The starting design is a 72-residue minibinder that rests its first two helices against a largely helical surface of its target, a response regulator transcription factor from Streptomycetaceae (the sequence may cover just one domain).

Target sequence: MTKPFGMRELDARLRVALRHHAADDTAGQLTELTAGPLTLDLVHYQATYHGQPLDLTLKEFDVLAFLARHVGKVCTRRMILENVWGPSYANETHYLKVYAYRIRKKLHDEAGQFLRNDPSVGYLLAVPPAAAAD

Starting design: SPPSVREQLRKFVPIFVKEYREEGKFNKEAVFREFLDMIRFSNLEGAPLSEEALREAFDEFFEIALEELDQQ

Backbone model:
């Protein structure tokens, strides 16, 4: 197989297709993410939790946004580190531990009930079954 | 077994220093308080240190982290 597109371009094309499908299901794609009580404004990099504003750094926001795209799934530490800090950070688990701590403090989630750690895999947002949102 | 407190200082203090500098909110006392809070919050344990000994060790690693960041 030739590589006229490369793996990055193929991945980008898949992401565009998935976003298009998601847009058919929801209005305002790519401007907002929600995960239970968490809302992320992707245009202005602003977040609320239980209706209260969060004062997040850009990297804290990016960690939450990555997890919110995968609500209910355990994201591996490597995936999170690569997506937020870049491929050279894939094994820098201490960075993720710091950011999980900082995020939990800002969420008042000291017990890790919302930002949950799976010790063998990584992190997830523990969101109740889809609410009757409308 | 859990890593020692000095081992934790070496690993985490540089991260806090770098992130605080980049956010424009740099304050040495704030870095110390966040590190201490993280240790208590995360139940990280090692050989116990008095608060005085902990601050002395923190000051050492803070200066190392700051010098390394300024040399980049």
């Amino acid at each position: 197989m030739t590589k006229p597109f490369g793996m990055r371009e193929l991945d980008a094309r898949l992401r565009v297709a998935l976003r298009h499908h998601a847009a058919d299901d929801t209005a305002g794609q790519l401007t907002e993410l929600t995960a239970g009580p968490l809302t992320l404004d992707l245009v202005h990099y602003q977040a609320t939790y239980h209706g209260q504003p969060l004062d997040l750094t850009l990297k804290e926001f990016d960690v939450l946004a990555f997890l919110a795209r995968h609500v209910g799934k355990v994201c591996t530490r490597r995936m999170i580190l690569e997506n937020v800090w870049g491929p050279s950070y894939a094994n820098e688990t201490h960075y993720l531990k710091v950011y999980a701590y900082r995020i939990r403090k800002k969420l008042h989630d000291e017990a890790g009930q919302f930002l949950r750690n799976d010790p063998s895999v990584g992190y997830l947002l523990a969101v109740p079954p889809a609410a009757a949102a409308d | 077994s859990p890593p020692s407190v000095r081992e934790q200082l070496r690993k985490f203090v540089p991260i806090f220093v770098k992130e605080y500098r980049e956010e424009g909110k740099f304050n040495k006392e704030a870095v110390f308080r966040e590190f201490l809070d993280m240790i208590r919050f995360s139940n990280l344990e090692g050989a116990p240190l008095s608060e005085e000994a902990l601050r002395e060790a923190f000051d050492e690693f803070f200066e190392i982290a700051l010098e390394e960041l300024d040399q980049q």

Binder helix 1 lies along the target's His94, Tyr95, Lys97, Val98 and Tyr99. Helix 2 shares the target's Val98 and continues over Tyr101, Arg102, Arg104, Lys105 and Glu110. Every effect is judged from a predicted interface, so structures and outcomes alike are computed, not measured. Each round mutates the binder and compares the result with the running best, initially the starting design.

Round 1 introduces V5I+E19L, which is predicted to be harmful. In binder helix 1, Val5 has no consistent contact with the target, while Glu19 lies against the target's Tyr99 and hydrogen bonds to it. Leucine cannot make that bond, but the variant has no reliable placement on the target, and neither mutation can be singled out.

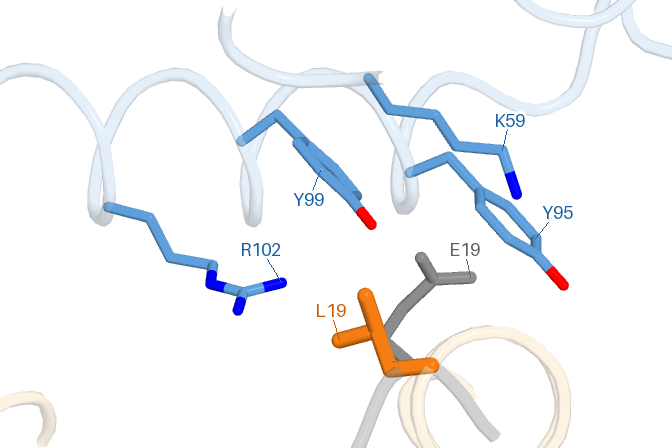
E19L laid onto the earlier pose, with the old side chain gray, the new one orange and target residues, including Tyr95, Tyr99 and Arg102, blue. Only one of the repeated predictions is pictured each time, with dashes for its possible hydrogen bonds; the description keeps to bonds found in a majority of the models.

Round 2 tries M38A, and the predicted effect is negative. Met38, in binder helix 2, nestles against the target's Val98 and Tyr101. The variant's position is uncertain, but alanine is probably too short to fill this hydrophobic space.

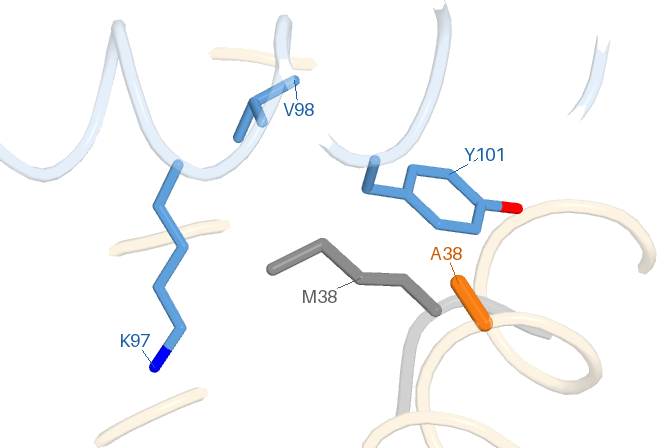
M38A superimposed on the earlier pose, beside target Lys97, Val98 and Tyr101.

In round 3, I15W+E19R is predicted to be harmful. The binder's Ile15 fits against target His94, Tyr95 and Val98, a helical turn from Glu19. Tryptophan may crowd that spot, and arginine brings positive charge toward an already basic surface. With no dependable model of the complex, either could be responsible.

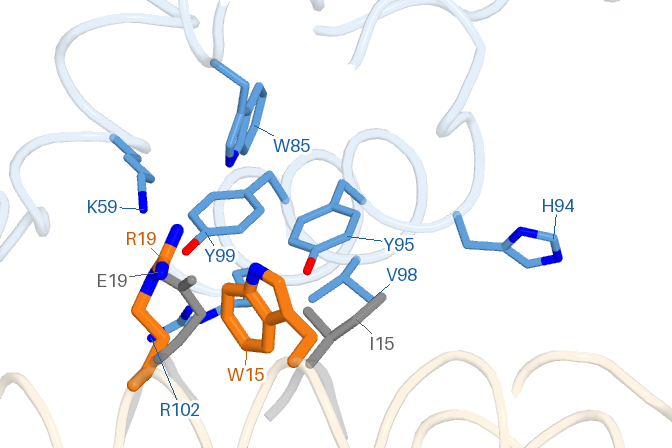
I15W+E19R laid onto the earlier pose, with target residues including His94, Tyr95, Val98, Tyr99 and Arg102.

Round 4 combines E34D+M38A, with a negative predicted effect. Glu34, in binder helix 2, forms a salt bridge with the target's Arg102 and meets its Tyr101 through packing and a backbone hydrogen bond. Aspartate keeps the charge with less reach. The variant cannot be placed reliably, and since M38A alone is already unfavorable, the round says little about aspartate.

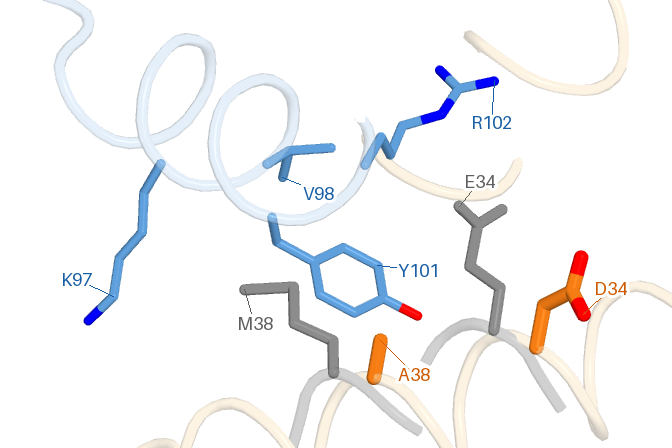
E34D+M38A overlaid on the earlier pose, near target Lys97, Val98, Tyr101 and Arg102.

E34K, in round 5, is predicted to be harmful. Lysine puts a positive charge where the binder's glutamate pairs with target Arg102. Repulsion is a plausible cause, although the new contacts remain unresolved.

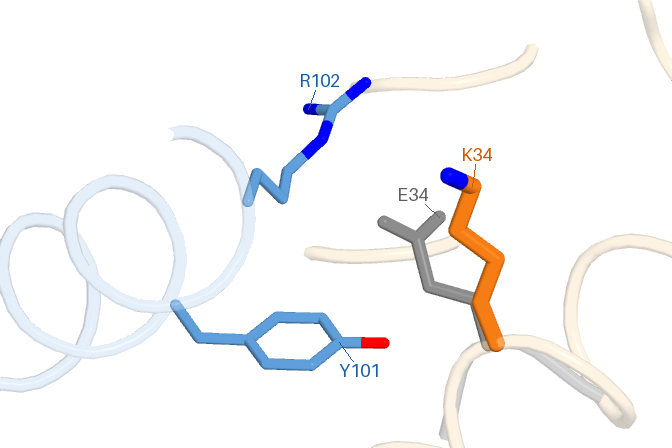
E34K laid onto the earlier pose, with target Tyr101 and Arg102.

For E34A, in round 6, the predicted effect is negative. Alanine cannot form a salt bridge with target Arg102, and the binder finds no well-defined position. Because alanine adds neither bulk nor positive charge, the result suggests that glutamate itself contributes something.

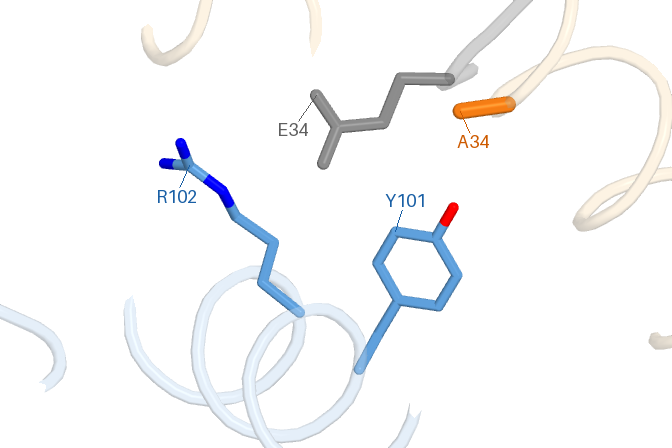
E34A superimposed on the earlier pose, next to target Tyr101 and Arg102.

Round 7 tests E34M, which is predicted to be harmful. Methionine could in principle lie along the target's Tyr101 as glutamate does, but it offers Arg102 no countercharge. The modelled complex is uncertain, and length alone appears insufficient here.

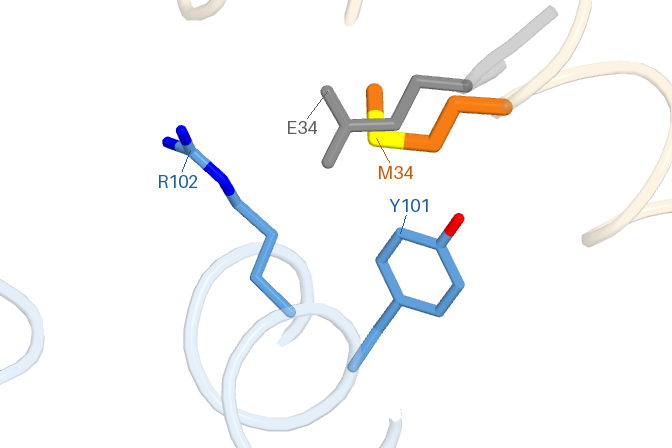
Target Tyr101 and Arg102, with E34M overlaid on the earlier pose.

The predicted effect of E34Y+M38W, in round 8, is negative. Large aromatic side chains replace the helix 2 residues that meet target Val98, Tyr101 and Arg102, and no trustworthy arrangement emerges. Lost charge, crowding or both could account for this.

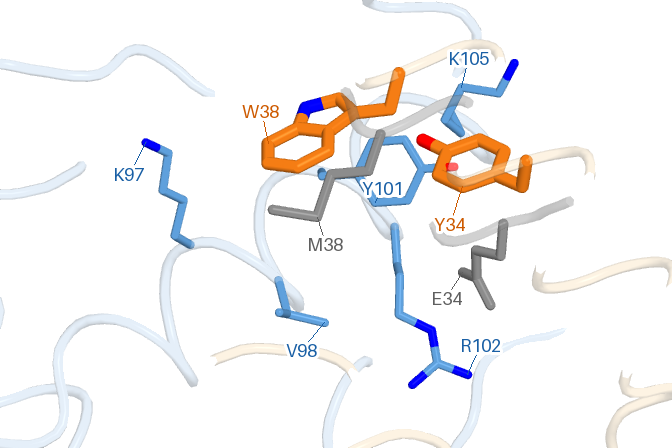
E34Y+M38W laid onto the earlier pose, with target residues including Val98, Tyr101 and Arg102.

Round 9 makes M38I, a mutation predicted to be harmful. Isoleucine remains hydrophobic but is shorter than methionine and branches near the backbone. Its contacts cannot be read with confidence. Together with M38A, it suggests that the space beside target Val98 and Tyr101 suits a long, flexible side chain.

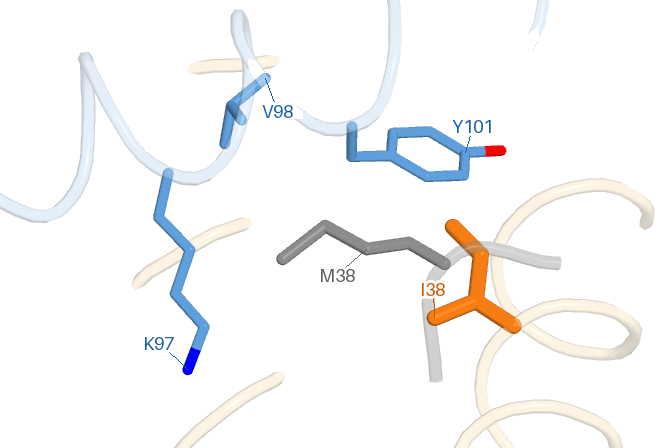
M38I overlaid on the earlier pose, facing target Lys97, Val98 and Tyr101.

In round 10, I15E has a negative predicted effect. A carboxylate replaces the nonpolar binder side chain beside target His94, Tyr95 and Val98. The variant's placement is unclear, but burying a charge there is likely to be costly. The starting design remains the running best.

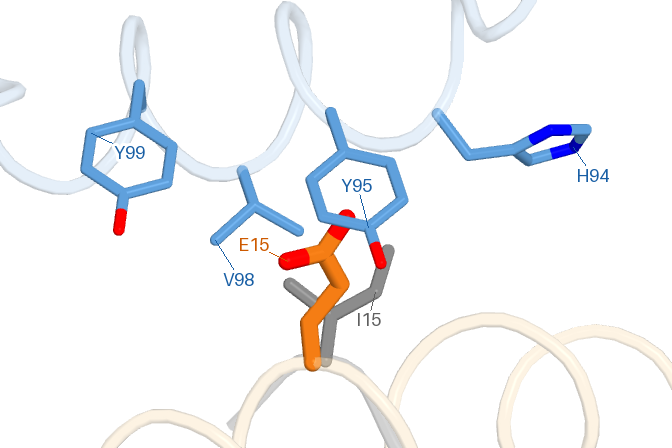
I15E laid onto the earlier pose, among target His94, Tyr95, Val98 and Tyr99.

Round 11 introduces Q8D+L44M, which is predicted to be strongly helpful. In binder helix 1, Gln8 has no lasting target contact, whereas Asp8 hydrogen bonds to the target's His94. In a binder loop, Leu44 grazes target Lys97, while Met44 makes no consistent contact in this model. The new bond may secure the edge of the interface, but neither mutation is tested alone. Both are carried forward.

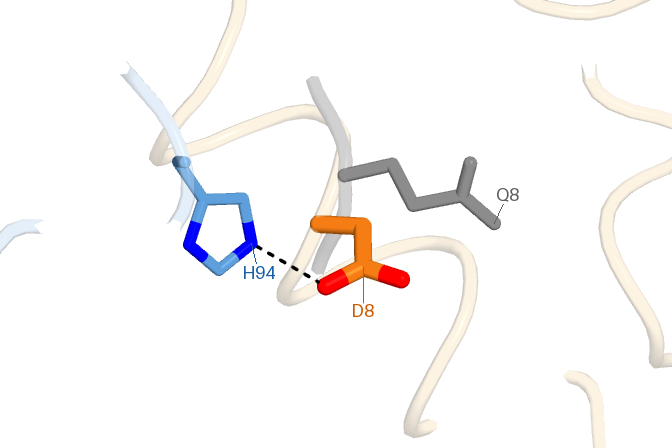
Q8D beside target His94, with the old binder laid onto the new pose.

Round 12 applies E19L by itself, and the predicted effect is positive. In the running best, binder Glu19 hydrogen bonds to target Tyr99 and also pairs with Arg102. Leu19 gives up these polar interactions but stays against the tyrosine ring, while binder Glu23 gains a salt bridge to Arg102. Nonpolar packing, with the charge pairing passed to a neighbor, may explain the gain, which comes even as the bond from binder Asp8 to target His94 lapses. The contrast with round 1 could reflect either V5I or the changed background. E19L is kept.

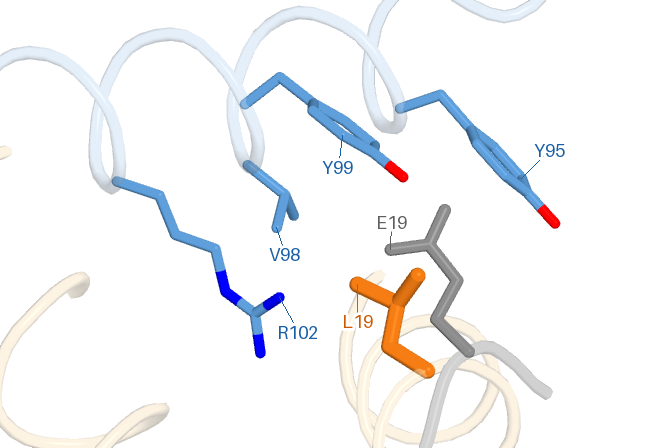
E19L with target Tyr95, Val98, Tyr99 and Arg102.

Round 13 revisits E34M on this running best, where it is predicted to be very harmful. Binder Glu34 still touches target Tyr101 and pairs with Arg102, and with methionine the complex is no longer reliably modelled. The preference for glutamate thus holds in both backgrounds, probably because of its charge, and Glu34 stays.

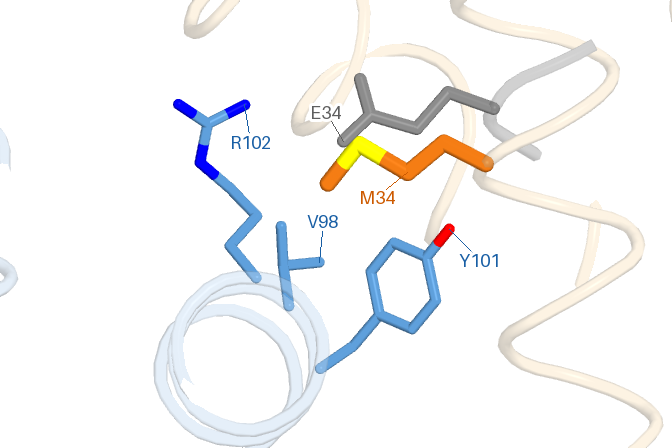
E34M near target Val98, Tyr101 and Arg102.

Y20H, in round 14, is predicted to be helpful. Tyrosine and histidine at this helix 1 position both only brush the target's Arg102, so their own contacts do not explain the result. Elsewhere, binder Asp8 regains its hydrogen bond to target His94 and binder Phe16 reaches target Tyr101, which may indicate a small shift in how the helix sits. His20 joins the running best.

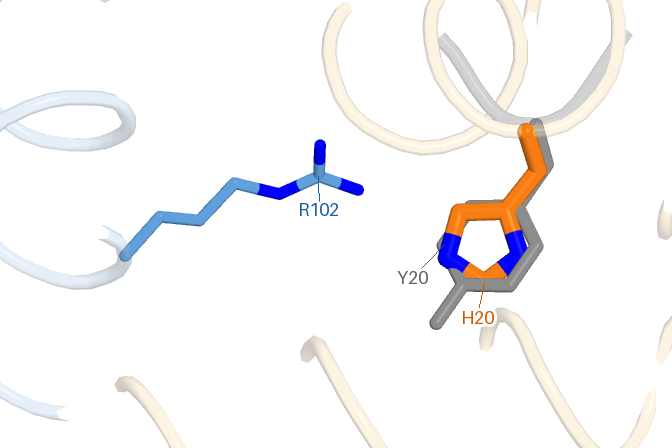
Y20H alongside target Arg102.

Round 15 tries E45P, with a positive predicted effect. Neither glutamate nor proline at this binder loop position makes sustained contact with the target, although binder Asp8 now packs against target His94 as well as bonding to it. Proline may stiffen the loop, but the contacts do not establish a cause. The mutation is retained.

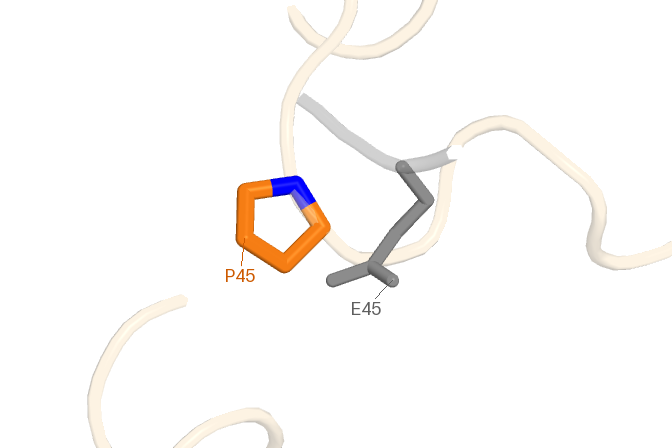
E45P, with no target residue close enough to be drawn.

In round 16, the predicted effect of L19G is strongly negative. Binder Leu19 by now rests against target Tyr99 and Arg102, and glycine reaches neither. Packing also disappears between binder Asp8 and target His94, and between binder Phe16 and target Tyr101. Glycine probably leaves a gap and may loosen helix 1, since it favors helices poorly. Leu19 remains.

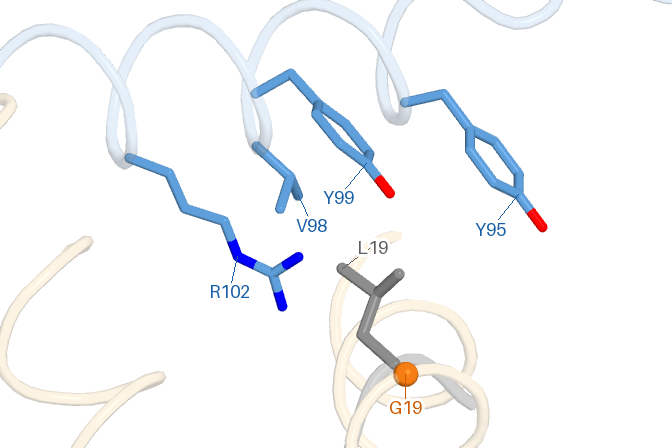
L19G facing target Tyr95, Val98, Tyr99 and Arg102.

Round 17 pairs D8S+F16V, which is predicted to be harmful. Binder Ser8 loses the hydrogen bond and packing that aspartate makes with target His94, and binder Val16 falls short of target Val98 and Tyr101, which phenylalanine covers. A new contact between binder Leu19 and target Val98 apparently does not compensate. Either loss could matter, and the pair is discarded.

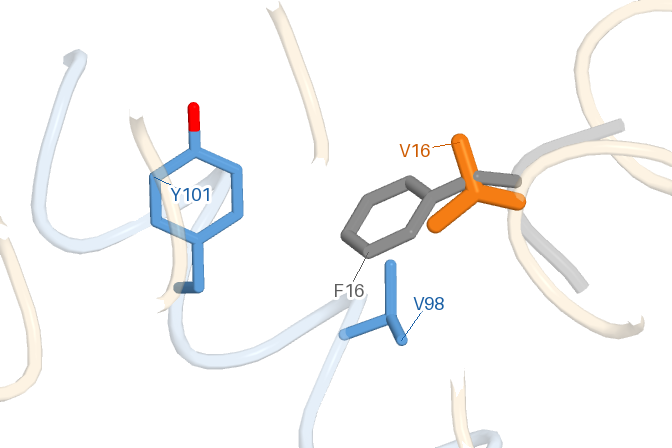
F16V with target Val98 and Tyr101.

F41V, in round 18, has a negative predicted effect. Phe41 of binder helix 2 spreads across the target's Tyr101, Arg104, Lys105 and Glu110, whereas valine retains only Glu110. A broad ring seems better suited to covering the tyrosine and the hydrocarbon stems of the basic residues. The running best is unchanged.

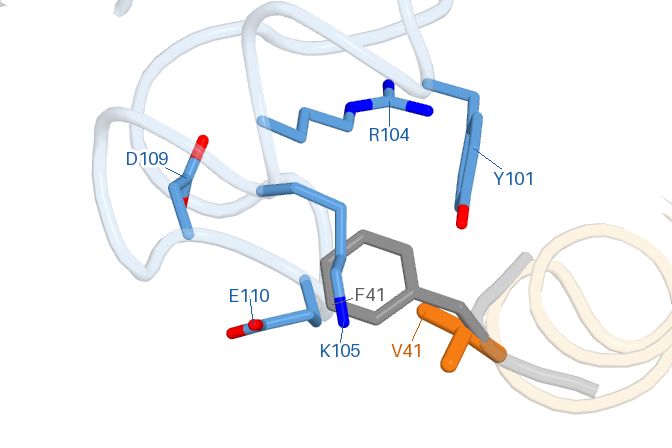
F41V among target Tyr101, Arg104, Lys105, Asp109 and Glu110.

Round 19 tests F12E+I15L, and the combination is predicted to be harmful. Binder Phe12 covers target His94, Lys97 and Val98, while Glu12 trades this packing for a salt bridge to Lys97. Binder Leu15 keeps isoleucine's contact with His94 but loses target Tyr95 and Val98. The binder's Asp8 and Lys11 also let go of His94, although its Leu19 picks up Tyr95 and Val98 and its His20 hydrogen bonds to target Arg102. These gains seem not to repay the lost packing, but the cost cannot be divided between the mutations. Neither is kept.

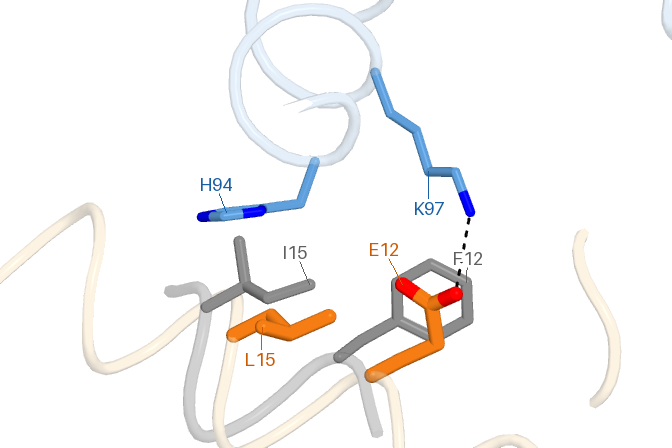
F12E+I15L near target His94 and Lys97, with the old binder laid onto the new pose.

The overall best design carries Q8D+E19L+Y20H+L44M+E45P. Relative to the start, the combined predicted effect is strongly positive, and the interface is modelled with confidence. In this model, binder Met44 also lies against target Lys97.

Final design: SPPSVREDLRKFVPIFVKLHREEGKFNKEAVFREFLDMIRFSNMPGAPLSEEALREAFDEFFEIALEELDQQ

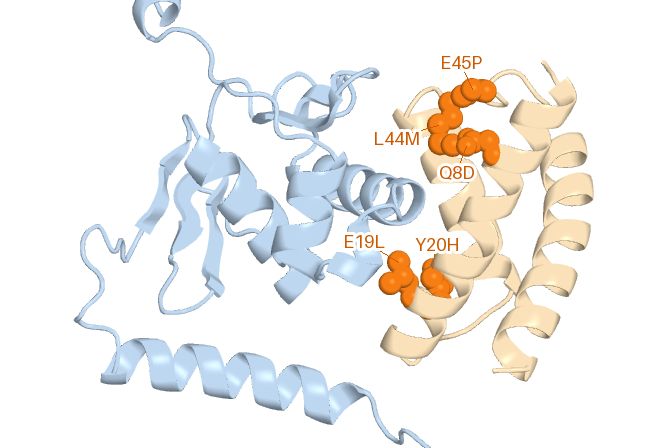
The whole final complex, with the target pale blue, the binder pale orange and the side chains that differ from the start as orange spheres.

For this target, the predictions favor a closely fitted hydrophobic center bordered by acidic residues. On helix 1, the binder's aromatic Phe12 and Phe16 and its branched Ile15 surround target Val98, and nonpolar Leu19 covers target Tyr99. On helix 2, the long, flexible Met38 spans target Val98 and Tyr101, and the ring of Phe41 extends the cover toward target Arg104 and Lys105. Single mutations support the choices at binder positions 15, 19, 38 and 41, whereas the case for Phe12 and Phe16 rests on contacts and paired mutations.

Around this center, the clearest preference is for binder Glu34 opposite target Arg102. The binder's Glu23 and Asp37 pair with target Arg102 and Lys105, respectively, although neither is varied, and binder Asp8 offers target His94 a hydrogen bond whose separate worth is untested. The binder's His20 and loop residue Pro45 are also favored despite little or no direct contact. The predictions advise against removing or reversing the charge at binder position 34, placing an acid at 15, stripping the side chain from 19, or shortening those at 38 and 41.